# Reading a nanobody interface on a ROK family protein, edit by edit

The target is a ROK family protein from the bacterium Gemmiger formicilis, a family that includes sugar kinases and transcriptional repressors. The binder is a nanobody. Its numbering here runs straight along the chain, not by an antibody scheme.

Target sequence: MPEQKIQFINDAAAFALGEMTFGQATQAGRALFVAVGTGCGSAFGVNGFLAEEGTPGVPPNGYFYNAPFRDSCVDDYISRRGLEKLSGEMLGVPLDGRALAERIAAGDERAKACFRCFGEQLCDALQPQIEAFCPDTLCMGGQIMASAALFLHPLEKLCTNKKITLYITQDTSLRTMQGLTRAASR

Starting nanobody: QVQLQESGGGLVQAGGSLRLSCAASGRISSFLRMGWFRKAPGKEREFVAAIAMVLDSIYYADSVKGRFAFSRDNAKNTVYLQMNSLKPEDTAVYYCVAYRLVTDSGGETYLVTYWGQGTQVTVSS

Structure prediction before any mutation:
Amino acid sequence: MPEQKIQFINDAAAFALGEMTFGQATQAGRALFVAVGTGCGSAFGVNGFLAEEGTPGVPPNGYFYNAPFRDSCVDDYISRRGLEKLSGEMLGVPLDGRALAERIAAGDERAKACFRCFGEQLCDALQPQIEAFCPDTLCMGGQIMASAALFLHPLEKLCTNKKITLYITQDTSLRTMQGLTRAASR
Amino acid sequence: QVQLQESGGGLVQAGGSLRLSCAASGRISSFLRMGWFRKAPGKEREFVAAIAMVLDSIYYADSVKGRFAFSRDNAKNTVYLQMNSLKPEDTAVYYCVAYRLVTDSGGETYLVTYWGQGTQVTVSS
């Protein structure tokens, strides 16, 4: 039966399409895309297509920002507000990733420990999704990835242990725009 | 509205070859990706091969690597799947698929995925 499926494209799905079309995931069999910003955006790709509803290991709506994590959900921890909450608890003042990185550059060891703790939380939050979906490729995006060297080690280790190729997108806004601008009508 | 029409299926002996075609009613260069899936009775739909149109990168399922070859002819708005060294387990309905982004008059962008009706491939032992 001929069929046509039409889907609204959110920012995470646009990031995924950009990576599968122009970026590092064009050859990926099973790819997980995560963009950390105001929330934890996610998307799943299978053989270069956004995962269909019902694909084994993919959440019902194709994202997991609202998946249970600790006393709330992933989005409340793996996000700008999650980092600000963590720094508020650990440092007495809520800081975003840029401010934390500036403090670390000035020698603040507690700021360094805070970012490492965020990285551990990120890895813990992604691990169930990684185990369920079994990706061969993980693409990480979001402005916070400019500071990836300060926090991403636990996730890098998980990916190495599971033989997952990990990519960090340097300009997620550009990749997302590339995913959105390749329109068939032109 | 794009239509995809597969052809080239049929009955073939194990070890034989078939070439499938997928003709599009519009320009295939407008797609982000085109590909082939197959569905055998009692099994889930299975990825076979695809091309990322912009980078011209071709990807195959492990089960068909070295035996199947994907190609395209932009002038004819057609993609092909050359299937060699066919095995009984290749028996399935083969579907052409493509997707692209479409922006409506209100400026909203959608992902539109098109599927063909399928062509039967039967490989006898």

How does the starting design sit? Its third loop, CDR3, does much of the work. Leu111, Thr113 and Trp115 pair backbone to backbone with the target's Gln7, Lys5 and Glu3, along an edge strand. Nearer the start of that loop, Tyr99 and Leu101 reach the target's Leu17, Phe49 and Leu180. CDR1 and CDR2 cover the helix around Met20 to Phe22 and the nearby Arg182. From the framework, Arg45 forms a salt bridge with the target's Glu52.

Every structure and every verdict below comes from computation; nothing has been measured at the bench.

## Round 1: Tyr99, Arg100 and Leu101

In CDR3, Tyr99 rests against the target's Leu17 and Phe49 and hydrogen-bonds to the backbone of Gly48. Arg100 lies on Ala184, and Leu101 on Leu180 and Ala183. Is the variant with glutamine in place of Tyr99, glutamate in place of Arg100 and isoleucine in place of Leu101 predicted to be the better binder here?

No, it is predicted worse, so the starting design remains the best design so far. The model does not settle on a reliable placement, so no new contacts can be read. The loss of an aromatic ring and a reversed charge may both matter, but three edits together cannot be separated.

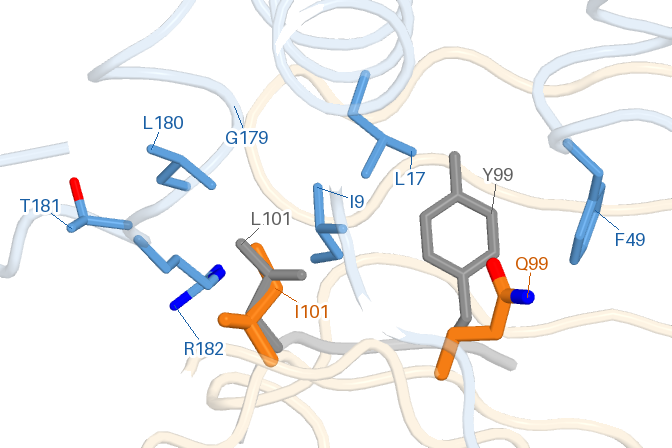
Glutamine in place of Tyr99 and isoleucine in place of Leu101, near the target's Leu17, Phe49 and Leu180; old side chains are gray, new ones orange and target residues blue. The close-ups each come from a single predicted structure, whose polar contacts are dashed; the text goes by what most predictions agree on, which may be fewer bonds.

## Round 2: Leu101

Leu101 sits against the target's Leu180 and Ala183, and its backbone pairs with that of Ala184. What happens to predicted affinity for the target when phenylalanine takes the place of Leu101?

Predicted affinity falls, and by a large margin; the starting design stays in place. Again the docked position is too uncertain to list contacts. Phenylalanine is bulkier than leucine, so a likely reason is that this spot has little room for a large ring.

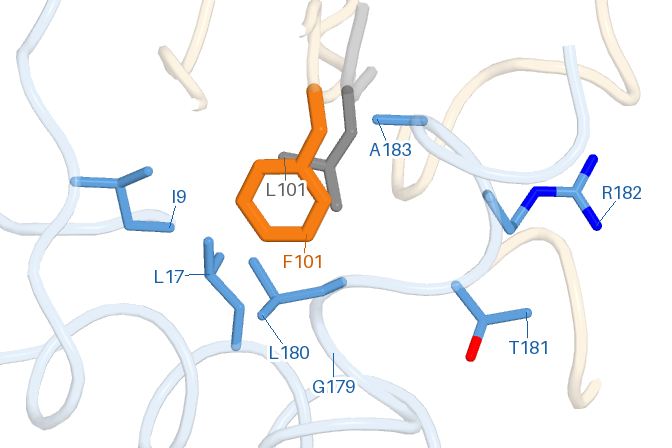
Phenylalanine in place of Leu101, near the target's Leu180, Ala183 and Arg182.

## Round 3: Leu32, Tyr59 and Tyr99

Leu32 in CDR1 covers the target's Arg182. Tyr59 in CDR2 lies over Gln27, Gly29 and Asn47. Tyr99 has the contacts described in round 1. Are isoleucine in place of Leu32, phenylalanine in place of Tyr59 and alanine in place of Tyr99, made together, something I'd regret ordering, binding-wise?

Probably; predicted binding gets much worse, and the best design so far is unchanged. The model gives no dependable view of the new contacts. Alanine is far smaller than tyrosine and has no hydroxyl, which may contribute, but the grouping hides each edit's share.

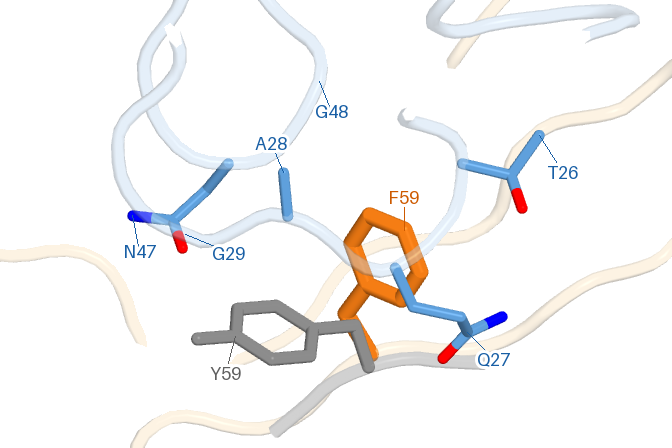
Phenylalanine in place of Tyr59, near the target's Gln27, Gly29 and Asn47.

## Round 4: Ser57

Ser57, in CDR2, makes only marginal contact with the target's Thr26 and Gln27. Is the variant with tryptophan in place of Ser57 predicted to be the better binder here?

No, it is predicted worse, and the edit is not kept. With no trustworthy placement, the fate of the tryptophan is unclear. The side chain is much larger than serine's, and crowding is a plausible explanation.

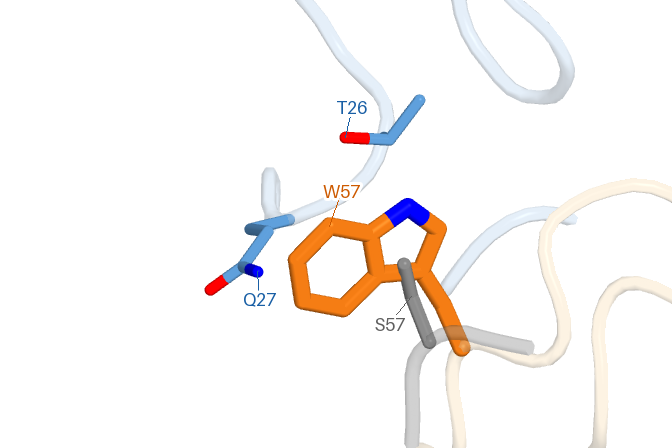
Tryptophan in place of Ser57, near the target's Thr26 and Gln27.

## Round 5: Arg33

Arg33, in CDR1, hydrogen-bonds through its side chain to the backbone of the target's Met20, Thr26 and Gly48, and also lies against Gly48 and Phe49. What happens to predicted affinity for the target when threonine replaces Arg33?

It falls steeply, and Arg33 stays. The new contacts cannot be read with confidence. Threonine is short and uncharged, so it probably cannot span the several backbone sites that arginine reaches.

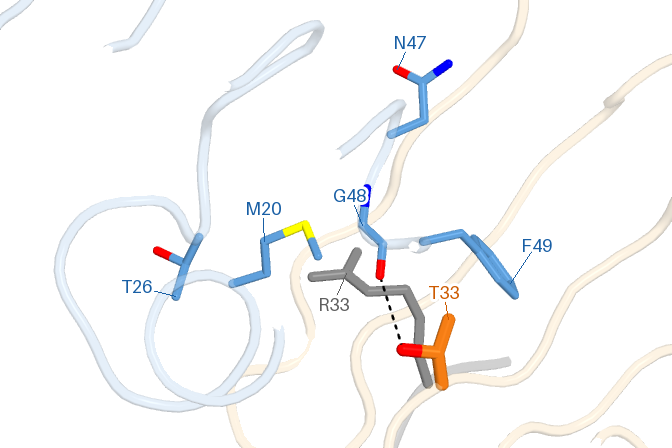
Threonine in place of Arg33, near the target's Met20, Thr26, Gly48 and Phe49.

## Round 6: Ala52

Ala52, in CDR2, just grazes the target's Met20. Is asparagine in place of Ala52 something I'd regret ordering, binding-wise?

No, it improves predicted binding by a large margin, and this variant becomes the best design so far. Asn52 now hydrogen-bonds to the backbone of the target's Thr21, and Tyr59 gains a similar bond to the backbone of Asn47. There are losses too: Arg33 drops its bond to Thr26, Leu55 leaves Phe22, and Tyr59 leaves Gly29. The likely benefit is a polar side chain where alanine had nothing to offer.

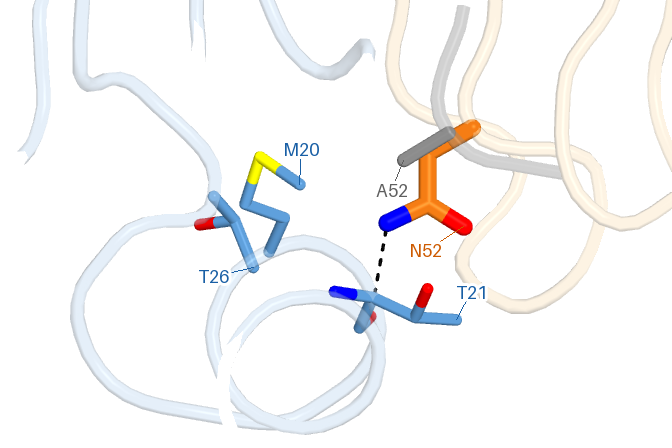
Asparagine in place of Ala52, near the target's Met20, Thr21 and Thr26.

## Round 7: Asn52

Asn52 holds that hydrogen bond to the backbone of Thr21. Is the variant with aspartate in place of Asn52 predicted to be the better binder here?

No, it is predicted far worse, and Asn52 is retained. Asp52 only skims Thr21 and Arg182, and the bond to Thr21 is gone. Tyr59 also loses its contacts with Asn47, while Tyr99 trades its bond to Gly48 for one to Leu50. Aspartate is close to asparagine in size but carries a negative charge, so the neutral amide appears to be what suits this spot, even with Arg182 nearby.

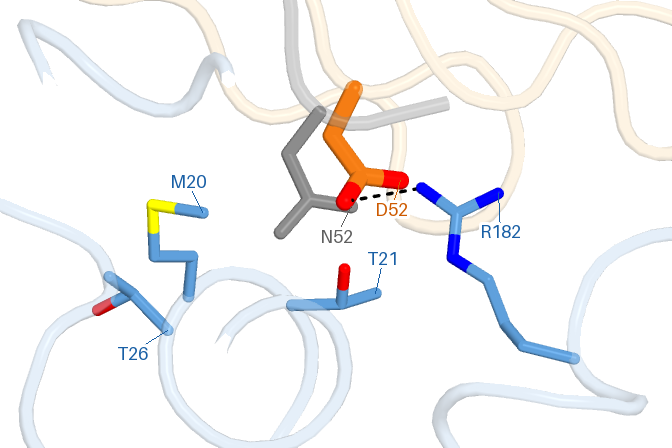
Aspartate in place of Asn52, near the target's Thr21 and Arg182.

## Round 8: Thr113

Thr113, late in CDR3, pairs backbone to backbone with the target's Lys5. What happens to predicted affinity for the target when isoleucine is introduced in place of Thr113?

Affinity is predicted to fall sharply, so Thr113 stays. The interface is not resolved well enough to say what isoleucine touches. It is bulkier and less polar than threonine, and either difference could count against it.

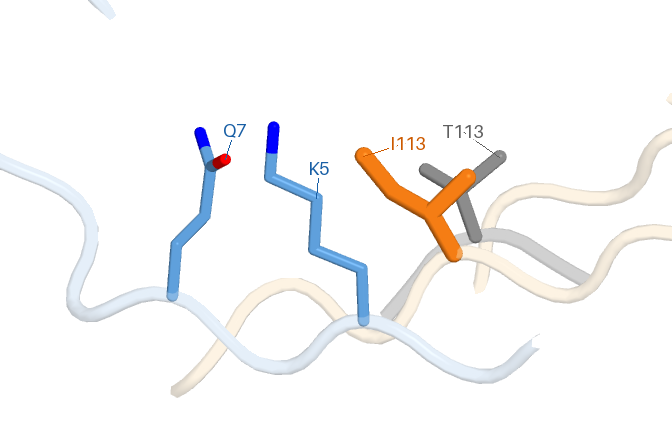
Isoleucine in place of Thr113, near the target's Lys5 and Gln7.

## Round 9: Thr113 again

The same residue, with the same backbone pairing to Lys5, now receives a large aromatic side chain. Is tryptophan in place of Thr113 something I'd regret ordering, binding-wise?

Probably; predicted binding gets much worse, and threonine is kept once more. Yet the modelled contacts look richer: Trp113 keeps the backbone pairing, lies against Lys5 and Phe49, and hydrogen-bonds to Gln7. Arg33 also gains contacts with Met20 and Thr21, while Tyr110 loses Gln7. These contacts do not explain the drop, a reminder that more contacts need not mean a better prediction.

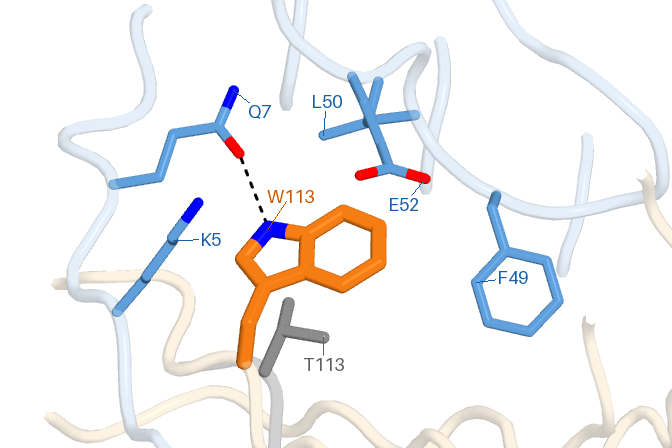
Tryptophan in place of Thr113, near the target's Lys5, Gln7 and Phe49.

## Round 10: Leu101 again

In the best design so far, Leu101 rests on the target's Leu180. Is the variant with valine in place of Leu101 predicted to be the better binder here?

Yes, it is predicted better, and it becomes the best design so far, with Asn52 still in place. Val101 touches Ile9 as well as Leu180. Elsewhere Asn52 settles against Thr21 and Leu111 against Leu17, while Tyr59 loses its bond to Asn47 and Gln117 its contact with Pro2. Valine is smaller than leucine but still greasy, which probably suits a tight, nonpolar site.

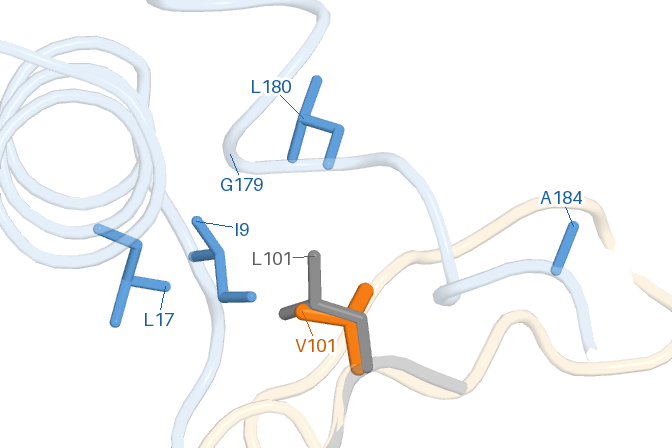
Valine in place of Leu101, near the target's Ile9, Leu17 and Leu180.

## Round 11: Tyr99

Tyr99 still lies against the target's Leu17 and Phe49 and bonds to the backbone of Gly48. What happens to predicted affinity for the target when glutamine alone replaces Tyr99?

It falls, and tyrosine remains. Gln99 keeps Phe49 but loses both Leu17 and the bond to Gly48. Glutamine has no aromatic ring to lay against these nonpolar neighbors, a likely part of the cost.

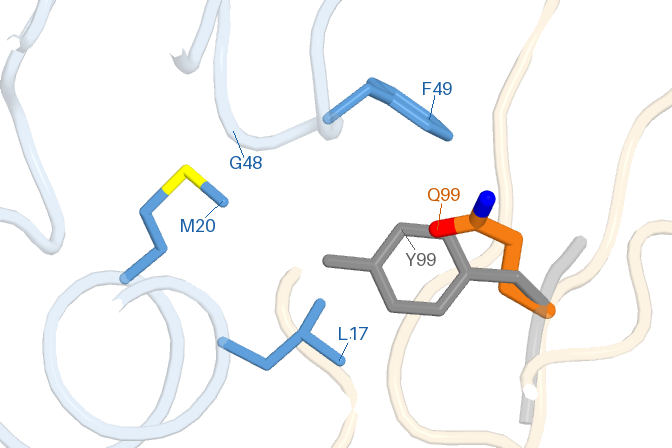
Glutamine in place of Tyr99, near the target's Leu17, Gly48 and Phe49.

## Round 12: Tyr99, Leu111 and Tyr114

Tyr99 keeps the contacts just described. Leu111 pairs with the backbone of Gln7 and nestles among Gln7, Ile9, Leu17 and Leu50; Tyr114 lies on Gln4. Are histidine in place of Tyr99, histidine in place of Leu111 and asparagine in place of Tyr114 something I'd regret ordering together, binding-wise?

Probably; predicted binding gets much worse, and none of the three is kept. His99 holds Leu17 and Phe49 but loses the bond to Gly48. His111 keeps its backbone pairing but, of its side-chain neighbors, only Leu50. Asn114 stays on Gln4 and adds a hydrogen bond to it, and Tyr59 regains its bond to Asn47. Putting a polar ring among nonpolar residues at 111 may hurt, though the edits cannot be told apart.

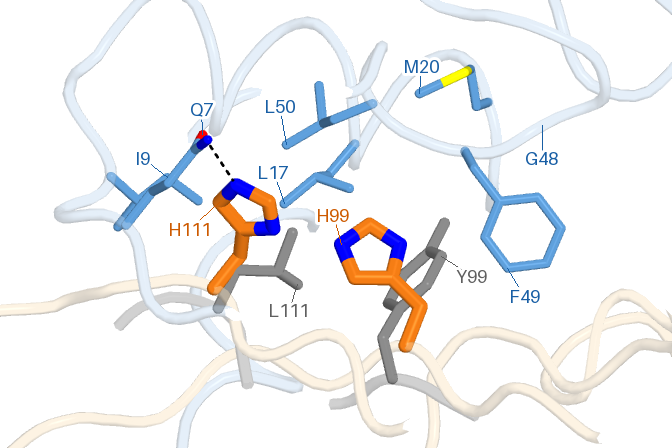
Histidine in place of Tyr99 and of Leu111, near the target's Ile9, Leu17, Phe49 and Leu50.

## Round 13: Glu108

Glu108, in CDR3, brushes the target's Phe8. Is the variant with aspartate in place of Glu108 predicted to be the better binder here?

No, it is predicted comparable, and the best design so far stands. Asp108 lies more fully against Phe8, and Val54 picks up Arg182, without a visible payoff. Both side chains are acidic, so the edit changes little chemically.

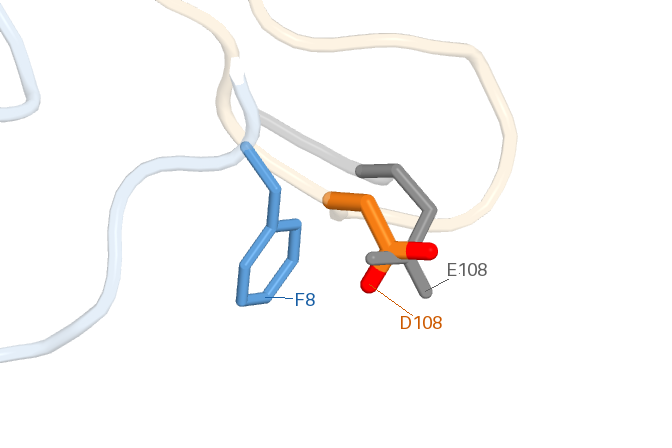
Aspartate in place of Glu108, near the target's Phe8.

## Round 14: Tyr110

Tyr110, in CDR3, lies across the target's Ile6, Gln7 and Phe8. What happens to predicted affinity for the target when phenylalanine replaces Tyr110?

It holds steady, and the edit is not carried forward. Phe110 keeps all three neighbors, and Glu108 now leans on Phe8. The aromatic ring remains and only the hydroxyl goes, which suggests that the hydroxyl matters little here.

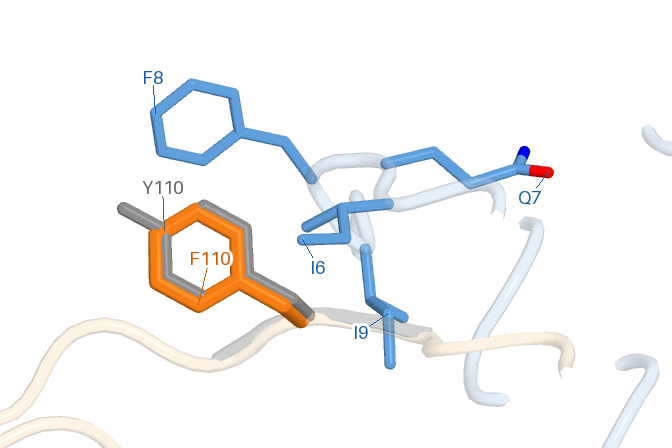
Phenylalanine in place of Tyr110, near the target's Ile6, Gln7 and Phe8.

## Round 15: Ser57 again

Ser57 is now in slight contact with the target's Gln27 only. Is glycine in place of Ser57 something I'd regret ordering, binding-wise?

Not really; predicted binding is unchanged, and serine stays. Gly57 has the same faint contact with Gln27. Serine's small side chain was doing little, so its removal plausibly costs little.

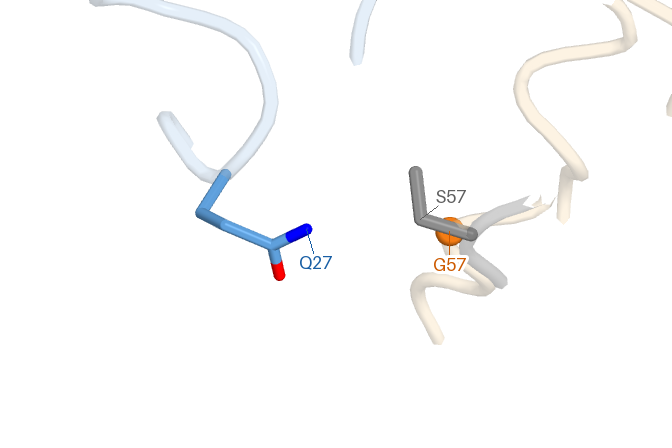
Glycine in place of Ser57, near the target's Gln27.

## Round 16: Ser30, Thr109 and Tyr110

Ser30, in CDR1, is at the fringe of the target's Ala183. Thr109, in CDR3, pairs backbone to backbone with Ile9 and touches Leu180. Tyr110 lies across Ile6, Gln7 and Phe8. Is the variant with aspartate in place of Ser30, tyrosine in place of Thr109 and phenylalanine in place of Tyr110 predicted to be the better binder here?

Yes, it is predicted better, and all three edits are carried into the best design so far. Tyr109 keeps its pairing and now covers Ile9, Leu180 and Ala183. Asp30 comes near Arg182, whose charge is opposite, though the contact is slight. The backbones of Ser29 and Phe31 bond to Arg182, and Val101 reaches Ala183. Phenylalanine at 110 is predicted neutral alone, so the gain probably involves the other two edits, but their shares stay unknown.

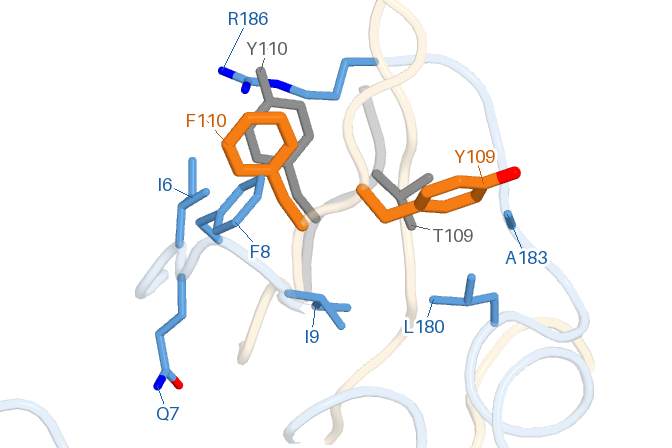
Tyrosine in place of Thr109 and phenylalanine in place of Tyr110, near the target's Phe8, Ile9, Leu180 and Ala183.

## The design that comes out on top

The round 16 variant is the overall best, predicted far better than the starting design. It carries Asp30, Asn52, Val101, Tyr109 and Phe110.

Final nanobody: QVQLQESGGGLVQAGGSLRLSCAASGRISDFLRMGWFRKAPGKEREFVAAINMVLDSIYYADSVKGRFAFSRDNAKNTVYLQMNSLKPEDTAVYYCVAYRVVTDSGGEYFLVTYWGQGTQVTVSS

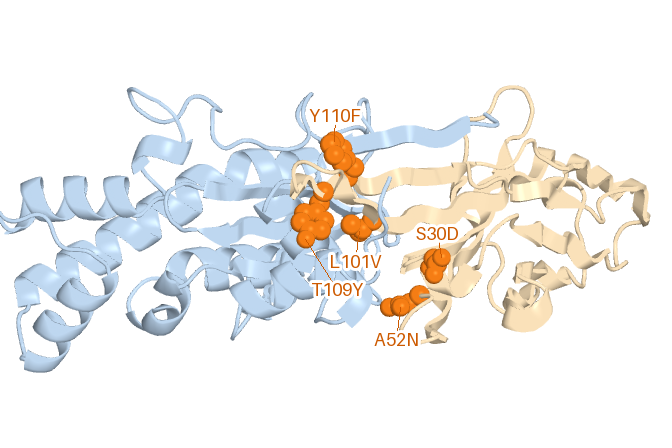
The whole final complex, with the target in pale blue, the binder in pale orange and the side chains that differ from the start as orange spheres.

## What this target wants from a binder

The predictions favor a CDR3 that pairs along the target's edge strand, from Glu3 to Ile9, while its side chains fill the nonpolar ground around Leu17, Phe49 and Leu180. At 101, a compact greasy residue does best: valine beats leucine, and bulky phenylalanine does badly. At 99, tyrosine is favored over glutamine; alanine and histidine appear only in losing groups, so their own effects are uncertain. At 110, an aromatic ring serves with or without its hydroxyl. A broad tyrosine at 109 and an acidic residue at 30, facing Arg182, look promising, but they are tested only together.

In the other loops, position 52 wants a neutral side chain that can hydrogen-bond to the backbone of Thr21: asparagine is predicted far better than either alanine or aspartate. Position 33 favors the long, charged arginine over threonine.

What is best avoided? The predictions speak against isoleucine or tryptophan at 113, where threonine holds up best, and against tryptophan at 57, where serine and glycine do equally well. Leu111 is probably best left nonpolar, though histidine there is tried only alongside other edits. And a longer list of contacts, as tryptophan at 113 shows, is no guarantee of a better predicted binder.